The binder covers a patch of helices, strands and loops on an HNH nuclease domain-containing protein from Coriobacteriales, reaching as far as the target's N-terminal segment. It is a nanobody of 126 residues, with three variable loops (CDR1 to CDR3) on a framework.

Target sequence: MIVPRYDWELDALLREQRKRNGHDRAFYNSARWRRLRARVLAEFHGESQYELGLEPSRYVPAETVHHVMHVDEYPGWALSEFALDADGNLIRNLIPLSHAAHDIAHGRFGKNVRAQAALTDEMW

Starting nanobody: QVQLVESGGGLVQAGGSLRLSCAASGNILRIYVVGWYRQTPGSQRELVATIPSRGGNYAGNTNYVDSVKGRFTISGDNAKNTVYLQMSSLKPEDTAVYYCNLAQWDPRLLKNYNYWGQGTQVTVSS

In silico complex, binder last:
Amino acid sequence: MIVPRYDWELDALLREQRKRNGHDRAFYNSARWRRLRARVLAEFHGESQYELGLEPSRYVPAETVHHVMHVDEYPGWALSEFALDADGNLIRNLIPLSHAAHDIAHGRFGKNVRAQAALTDEMW
Amino acid sequence: QVQLVESGGGLVQAGGSLRLSCAASGNILRIYVVGWYRQTPGSQRELVATIPSRGGNYAGNTNYVDSVKGRFTISGDNAKNTVYLQMSSLKPEDTAVYYCNLAQWDPRLLKNYNYWGQGTQVTVSS
Repeated sequence: MIVPRYDWELDALLREQRKRNGHDRAFYNSARWRRLRARVLAEFHGESQYELGLEPSRYVPAETVHHVMHVDEYPGWALSEFALDADGNLIRNLIPLSHAAHDIAHGRFGKNVRAQAALTDEMW
Repeated sequence: QVQLVESGGGLVQAGGSLRLSCAASGNILRIYVVGWYRQTPGSQRELVATIPSRGGNYAGNTNYVDSVKGRFTISGDNAKNTVYLQMSSLKPEDTAVYYCNLAQWDPRLLKNYNYWGQGTQVTVSS
């Protein structure tokens, strides 16, 4: 079974932790996340994918692994390299980014203050 | 913008083989996943097989739904921007329209975009 499936148990767990703690730090400190983050970084050679995709391409170290399916909205995808979008299409969910690129991904197009706090937790 | 064109479908007897092709053209970026899907009338599209990009090259881990493991192989040719689905030991239940999808992550827009081909019919007779 290789098709990713939304993890409803993880969803419930993370929503309860966020409700109790006011943040997602327990998730980002978890052994499961740290192992996945390390594997994803190794797959992408520790390089931020934003700057590699520009013209001209620039090699910048990744400082975080970005969730395309944001953890606060889709906690059940939080430990999955691939996710399904709303139409059921497979997408890559975890993308290594520099700190600057990560801020652009979450802040440049009108993200609110709460979204910024969630970004800070991801950088752990 | 990306365009996908499937080919290689047709009528084949049970136990036979077909190779589907998905030729991609346009602005294909570094981070993408190509998937083959299939659909029968009255049913939802089913993901069949996937292959993600790796480092700008087609080389990521392939994945299959259980019903086709050992019979279907997804592969790609970066030089031709083409992904293949080699189908072997075909069964009547493999009869469907097969669709190719390319989902790519755009670094400038920080978003995923999906593109679909027109589909190709595969019919497996008893």

All structures and binding outcomes here are computed, and none has been measured. Numbering is sequential along each chain and follows no antibody scheme. Each candidate makes one substitution in the baseline, the best nanobody so far.

## Candidate 1, CDR3

In the model, does p.Pro107Leu tighten or loosen the complex?

It loosens it, so the baseline stays. Proline rests against the target's Tyr50 and Gly53, whereas leucine reaches only Tyr50. The compact ring probably suits the space that glycine leaves on this helix, and may also steady the binder's loop.

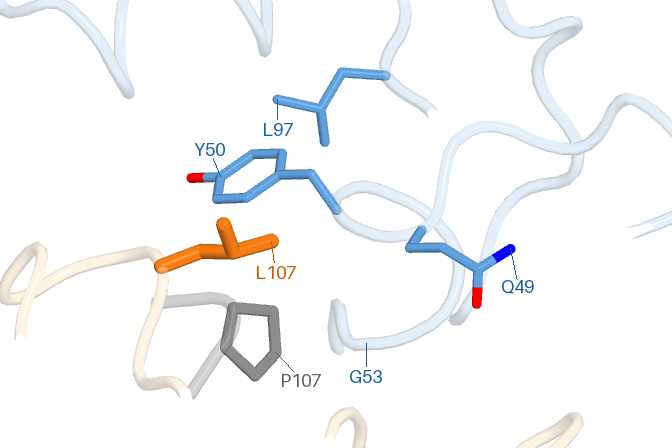
The p.Pro107Leu site near target Tyr50 and Gly53, with the old side chain gray, the new one orange and target residues blue. Here and below, any dashes link polar atoms that lie close in one sampled model; the text counts only contacts that most of the models share.

## Candidate 2, CDR3

With p.Ala103Arg, is the binder predicted to become less sticky?

Yes, far less. Alanine only grazes target Leu90 and Ile91. Arginine lies against Asn89 and Ile91, while the binder's Asn114 and Asn112 lose their respective packing against those residues. The long, charged side chain seems to crowd out its neighbors.

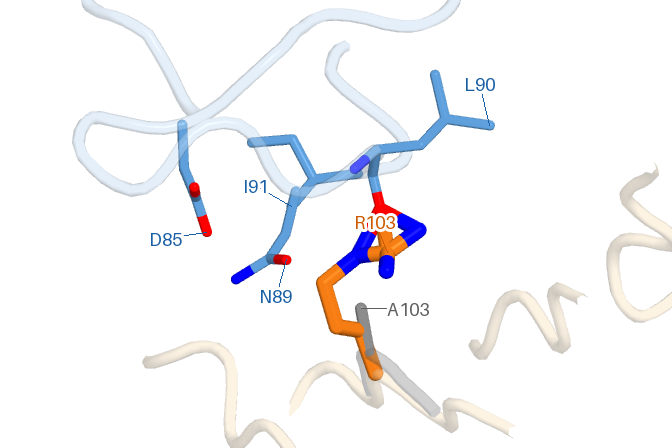
The p.Ala103Arg site with target Asp85, Asn89, Leu90 and Ile91.

## Candidate 3, CDR1

Does p.Val33Ile leave predicted binding intact?

Yes, essentially untouched, and valine is kept. Isoleucine retains valine's contacts with target Phe82 and Leu90 and adds Ile91 and Arg92. There appears to be room for an extra carbon, but little reward for it.

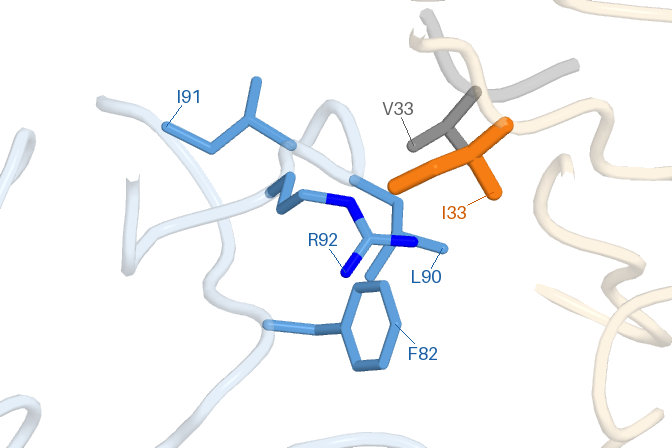
The p.Val33Ile site with target Phe82, Leu90, Ile91 and Arg92.

## Candidate 4, CDR2

Does p.Ser53Gly gain or lose predicted affinity?

It gains affinity and becomes the baseline. Serine's backbone hydrogen-bonds to target Arg92, which glycine merely brushes. However, binder Arg54 now meets target Phe44, and binder Tyr64 forms a backbone hydrogen bond with target Val3. Glycine's flexibility may let the surrounding chain settle better.

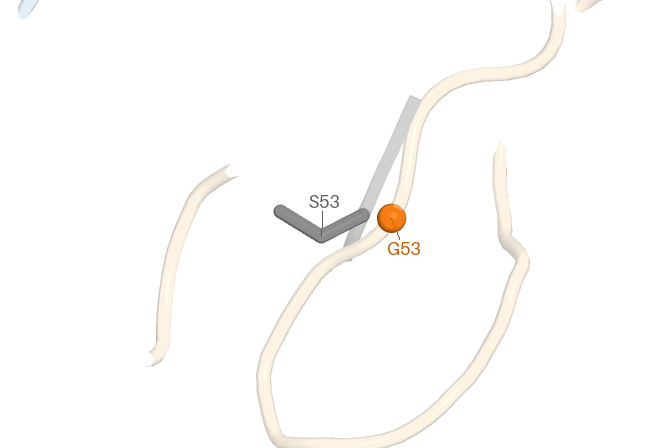
The p.Ser53Gly site, with no target residue close enough to be drawn.

## Candidate 5, CDR1

Is the modelled interaction reinforced by p.Arg30Leu?

No, it stays about the same, and arginine remains. Arginine leans on target Leu52, while leucine finds no lasting partner. The Leu52 contact may matter little, or a new hydrogen bond from binder Trp105 to the backbone of target Gln49 may compensate.

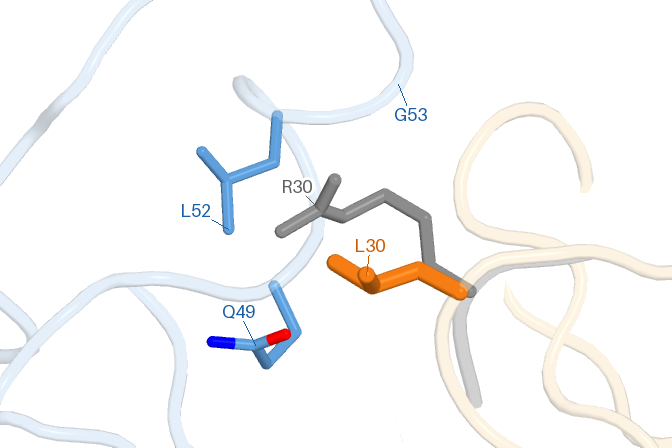
The p.Arg30Leu site with target Gln49, Leu52 and Gly53.

## Candidate 6, CDR3

Does p.Leu110Lys tighten or loosen the computed complex?

It loosens it greatly. Leucine nestles among target Tyr50, Ile104 and Ala105. With lysine, the model cannot place the binder reliably, so there are no new contacts to interpret. A charge is probably costly on this nonpolar patch.

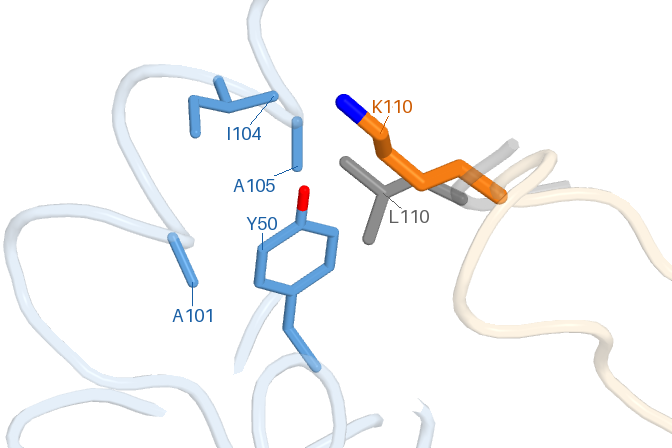
The p.Leu110Lys site with target Tyr50, Ala101, Ile104 and Ala105.

## Candidate 7, CDR3

Is the binder expected to be less sticky with p.Leu110Arg?

Yes, much less. Arginine keeps target Ala105 and touches Gly107, but gives up Tyr50 and Ile104. Binder Tyr64 also loses its backbone bond to target Val3. As with lysine, the likely problem is a charged tip that is hard to bury.

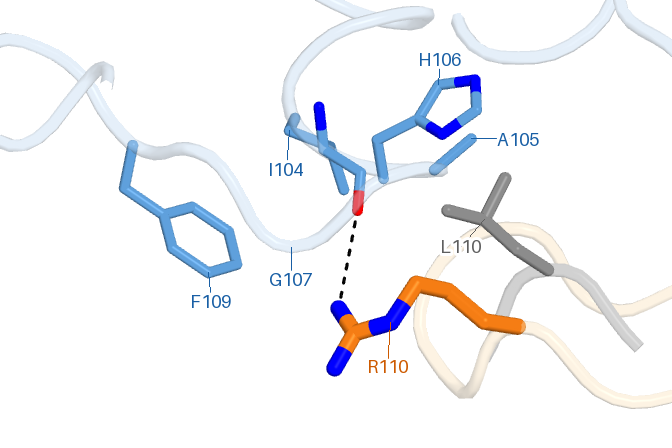
The p.Leu110Arg site, with the old binder laid onto the new pose, near target Ile104, Ala105 and Gly107.

## Candidate 8, CDR3

Does modelled binding survive p.Leu110Met?

Yes, and it improves, making this the baseline. Methionine keeps target Tyr50, Ile104 and Ala105 and also reaches Ala101. Flexible like lysine but uncharged, it plausibly fills the patch more fully than leucine. Elsewhere, binder Tyr32 and Tyr37 gain hydrogen bonds to target Arg92 and Gly88, respectively.

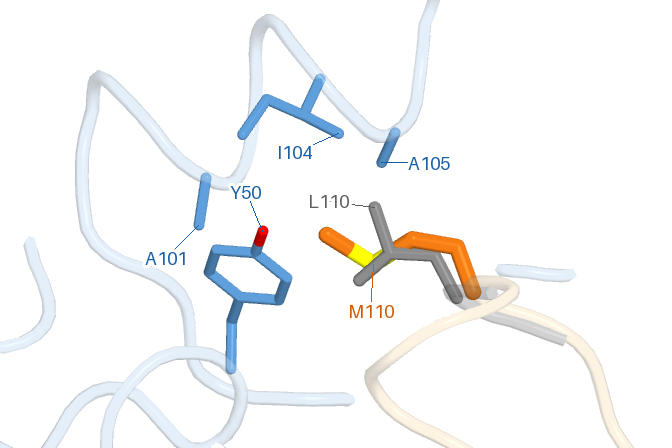
The p.Leu110Met site with target Tyr50, Ala101, Ile104 and Ala105.

## Candidate 9, CDR3

Does predicted affinity rise or fall with p.Arg108Met?

It falls, and arginine stays. Arginine skims target Leu54 and Glu55, and methionine skims only Leu54. Such faint contacts do not explain the result well, although the binder also loses the hydrogen bonds just gained by Tyr32 and Tyr37.

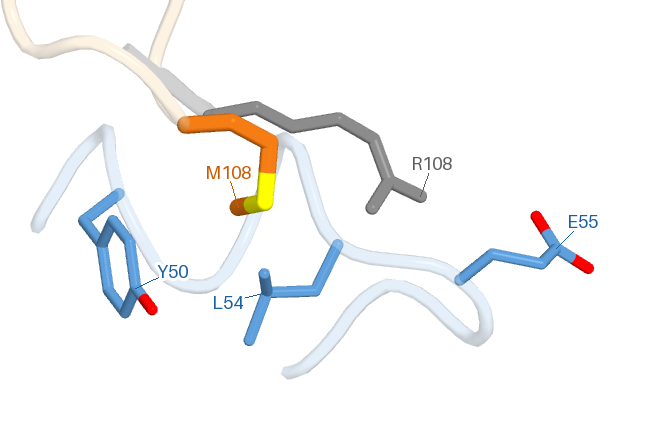
The p.Arg108Met site with target Tyr50, Leu54 and Glu55.

## Candidate 10, CDR1

Is p.Arg30Trp predicted to reinforce the interaction?

No, it undermines it. Tryptophan keeps target Leu52, adds Gly53 and hydrogen-bonds to Gln49. Next door, though, binder Ile31 loses target Phe44 and Arg92, and binder Tyr32 loses its bond to Arg92. Since leucine is tolerated here, the bulky ring may be unsettling the loop.

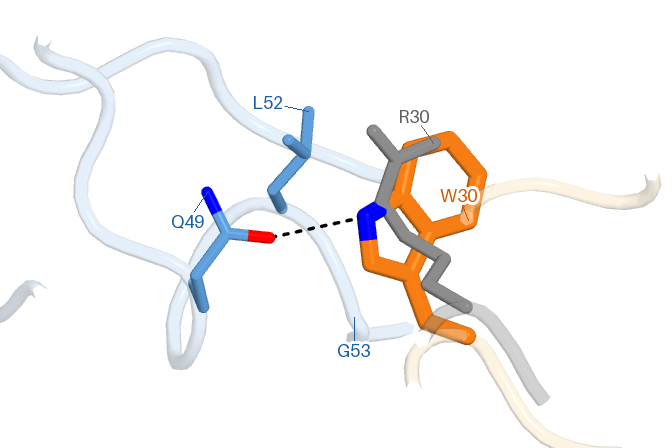
The p.Arg30Trp site with target Gln49, Leu52 and Gly53.

## Candidate 11, CDR3

Is the modelled complex tighter or looser with p.Trp105Met?

It is looser. Tryptophan spans target Gln49 and Ile95, while methionine keeps Ile95 and trades Gln49 for Val68. Binder Pro107 also loses target Gly53, and binder Met110 loses target Tyr50. The broad ring probably supports the whole loop's fit against the helix.

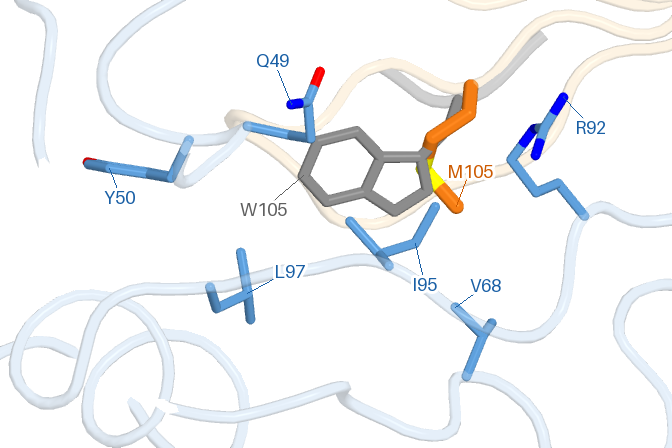
The p.Trp105Met site with target Gln49, Tyr50, Val68 and Ile95.

## Candidate 12, CDR1

Does p.Ile31Leu make the binder less sticky in the model?

No, it is about equally sticky, so isoleucine stays. Both isomers touch target Phe44, Gln49 and Arg92. Leucine adds Ile95, while some binder contacts with target Gly88 and Leu90 lapse. Either branching pattern seems to fit.

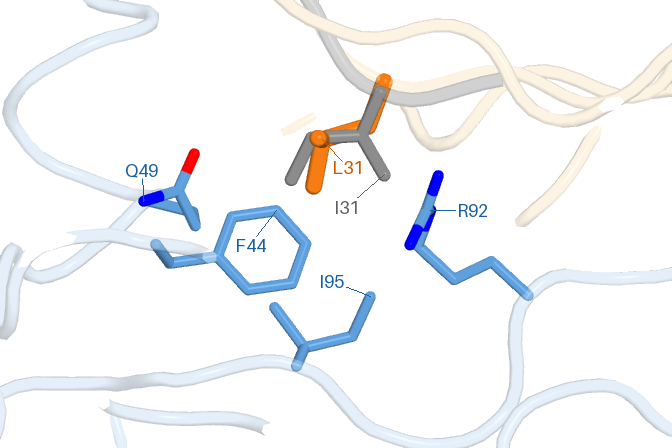
The p.Ile31Leu site with target Phe44, Gln49, Arg92 and Ile95.

## Candidate 13, CDR3

Is computed binding preserved with p.Pro107Ile?

No, it is severely impaired. Isoleucine keeps target Tyr50 but exchanges Gly53 for Leu97, and binder Ile31 loses target Phe44. Leucine gives up Gly53 too, which suggests that proline's shape counts for more here than hydrophobicity alone.

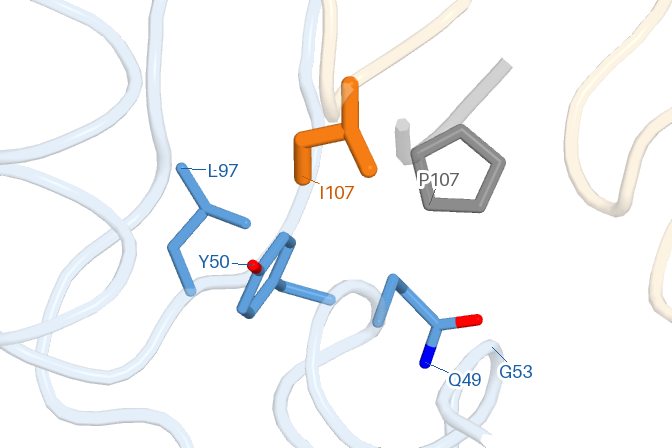
The p.Pro107Ile site with target Tyr50, Gly53 and Leu97.

## Candidate 14, CDR2

Is p.Thr50Gly expected to lose or gain affinity?

It gains affinity and is carried forward. Threonine sits against target Leu90, which glycine hardly reaches. Binder Val33 now meets target Ile91, binder Tyr37 meets target Asn89, and binder Asp66 forms a salt bridge with target Arg5, though some hydrogen bonds disappear. Removing the side chain may let the target's strand seat more comfortably.

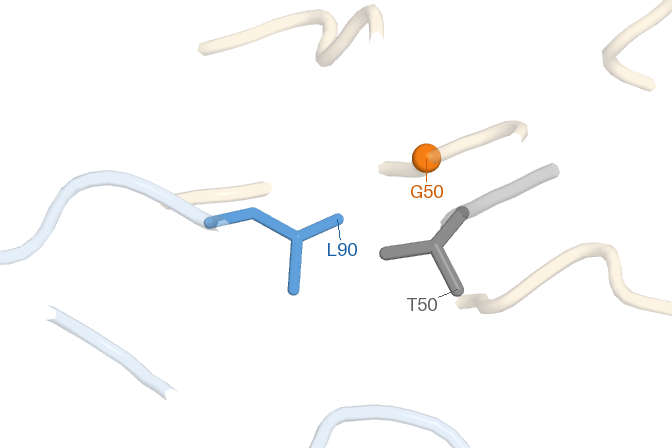
The p.Thr50Gly site with target Leu90.

## Candidate 15, CDR1

Does p.Ile31Tyr strengthen the modelled interaction?

No, it weakens it. In this baseline, isoleucine touches target Gln49 and Arg92. Tyrosine adds Phe44, but the binder shifts position and its Asn114 loses a hydrogen bond to target Asn89. The ring may be too large for a site that accepts leucine.

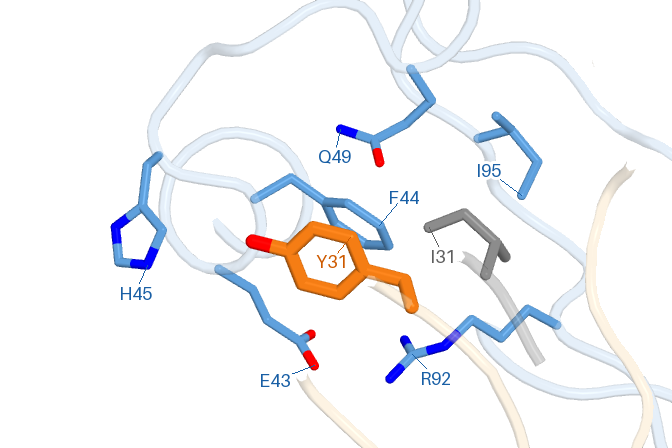
The p.Ile31Tyr site with target Phe44, Gln49 and Arg92.

## Candidate 16, CDR3

In the model, does p.Arg108Tyr tighten or loosen the complex?

Neither, to any clear degree, so arginine remains. Where arginine grazes target Leu54, tyrosine rests against it and hydrogen-bonds to the backbone of Glu55. These gains may be offset as binder Tyr37 loses target Asn89 and binder Tyr64 loses its bond to target Val3.

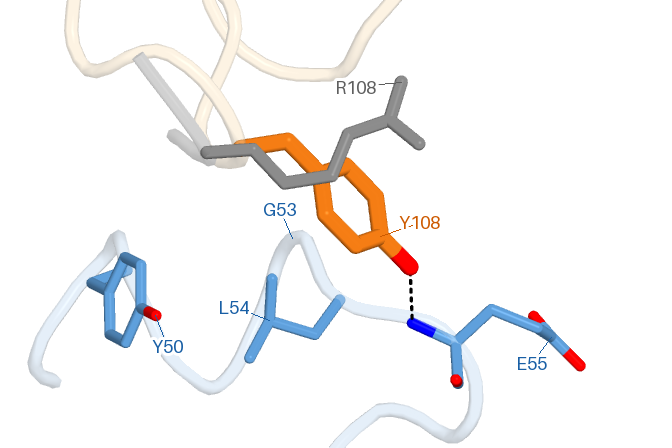
The p.Arg108Tyr site with target Leu54 and Glu55.

## Candidate 17, CDR2

With p.Pro52Ile, does predicted stickiness drop?

Yes, and proline is kept. Both residues touch target Phe82, so the local contacts do not explain the drop. Binder Tyr64 loses its backbone bond to target Val3, hinting that proline helps shape this stretch of the nanobody.

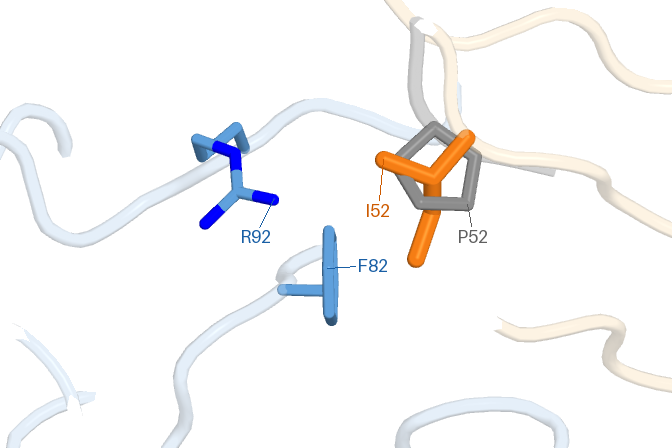
The p.Pro52Ile site with target Phe82 and Arg92.

## Candidate 18, CDR3

Does p.Asn112Asp leave predicted binding intact?

Yes, it is about the same, and asparagine stays. The two similarly shaped residues both lie against target Ile91, and the added charge finds no salt-bridge partner. This contact may depend mainly on shape.

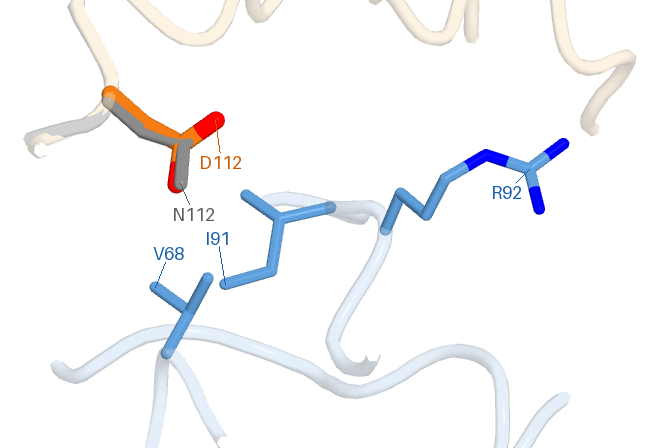
The p.Asn112Asp site with target Val68, Ile91 and Arg92.

## What does this target want from a binder?

The best design is candidate 14, which combines p.Thr50Gly, p.Ser53Gly and p.Leu110Met. Its interface is modelled with confidence, and it is predicted to bind far better than the starting nanobody.

Final nanobody: QVQLVESGGGLVQAGGSLRLSCAASGNILRIYVVGWYRQTPGSQRELVAGIPGRGGNYAGNTNYVDSVKGRFTISGDNAKNTVYLQMSSLKPEDTAVYYCNLAQWDPRLMKNYNYWGQGTQVTVSS

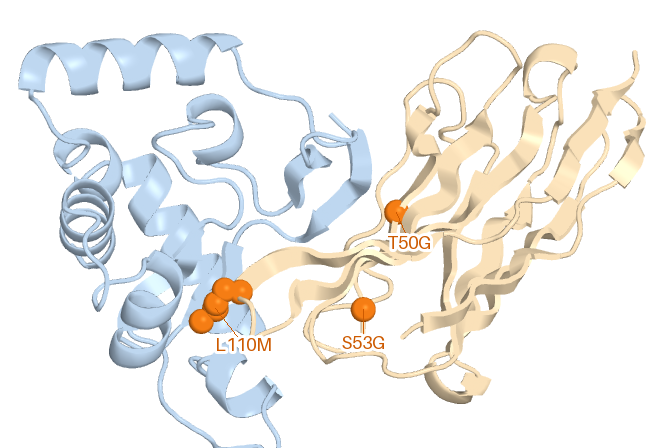
The whole final complex, with the target pale blue, the binder pale orange and side chains that differ from the start as orange spheres.

On the target's helices, the predictions favor closely fitting, nonpolar CDR3 side chains. Trp105 offers a broad ring to target Gln49, Tyr50, Ile95 and Leu97. Pro107 fits against target Tyr50 and Gly53, and flexible Met110 covers target Tyr50, Ala101, Ile104 and Ala105.

Around the target's strands, they favor modest size: isoleucine or leucine at binder position 31, valine or isoleucine at 33, proline at 52, alanine over arginine at 103, and glycine at 50 and 53. The binder's Tyr37 and Asn114 hydrogen-bond to these strands, while its Tyr64 and Asp66 engage the target's N-terminal segment, though no candidate alters these residues.

The predictions argue most strongly against a positive charge at 110, arginine at 103 and isoleucine at 107. They also disfavor leucine at 107, isoleucine at 52, methionine at 105 or 108, and large rings at 30 or 31. Throughout, they favor side chains that let their neighbors fit, since extra contacts at one position often come with losses elsewhere.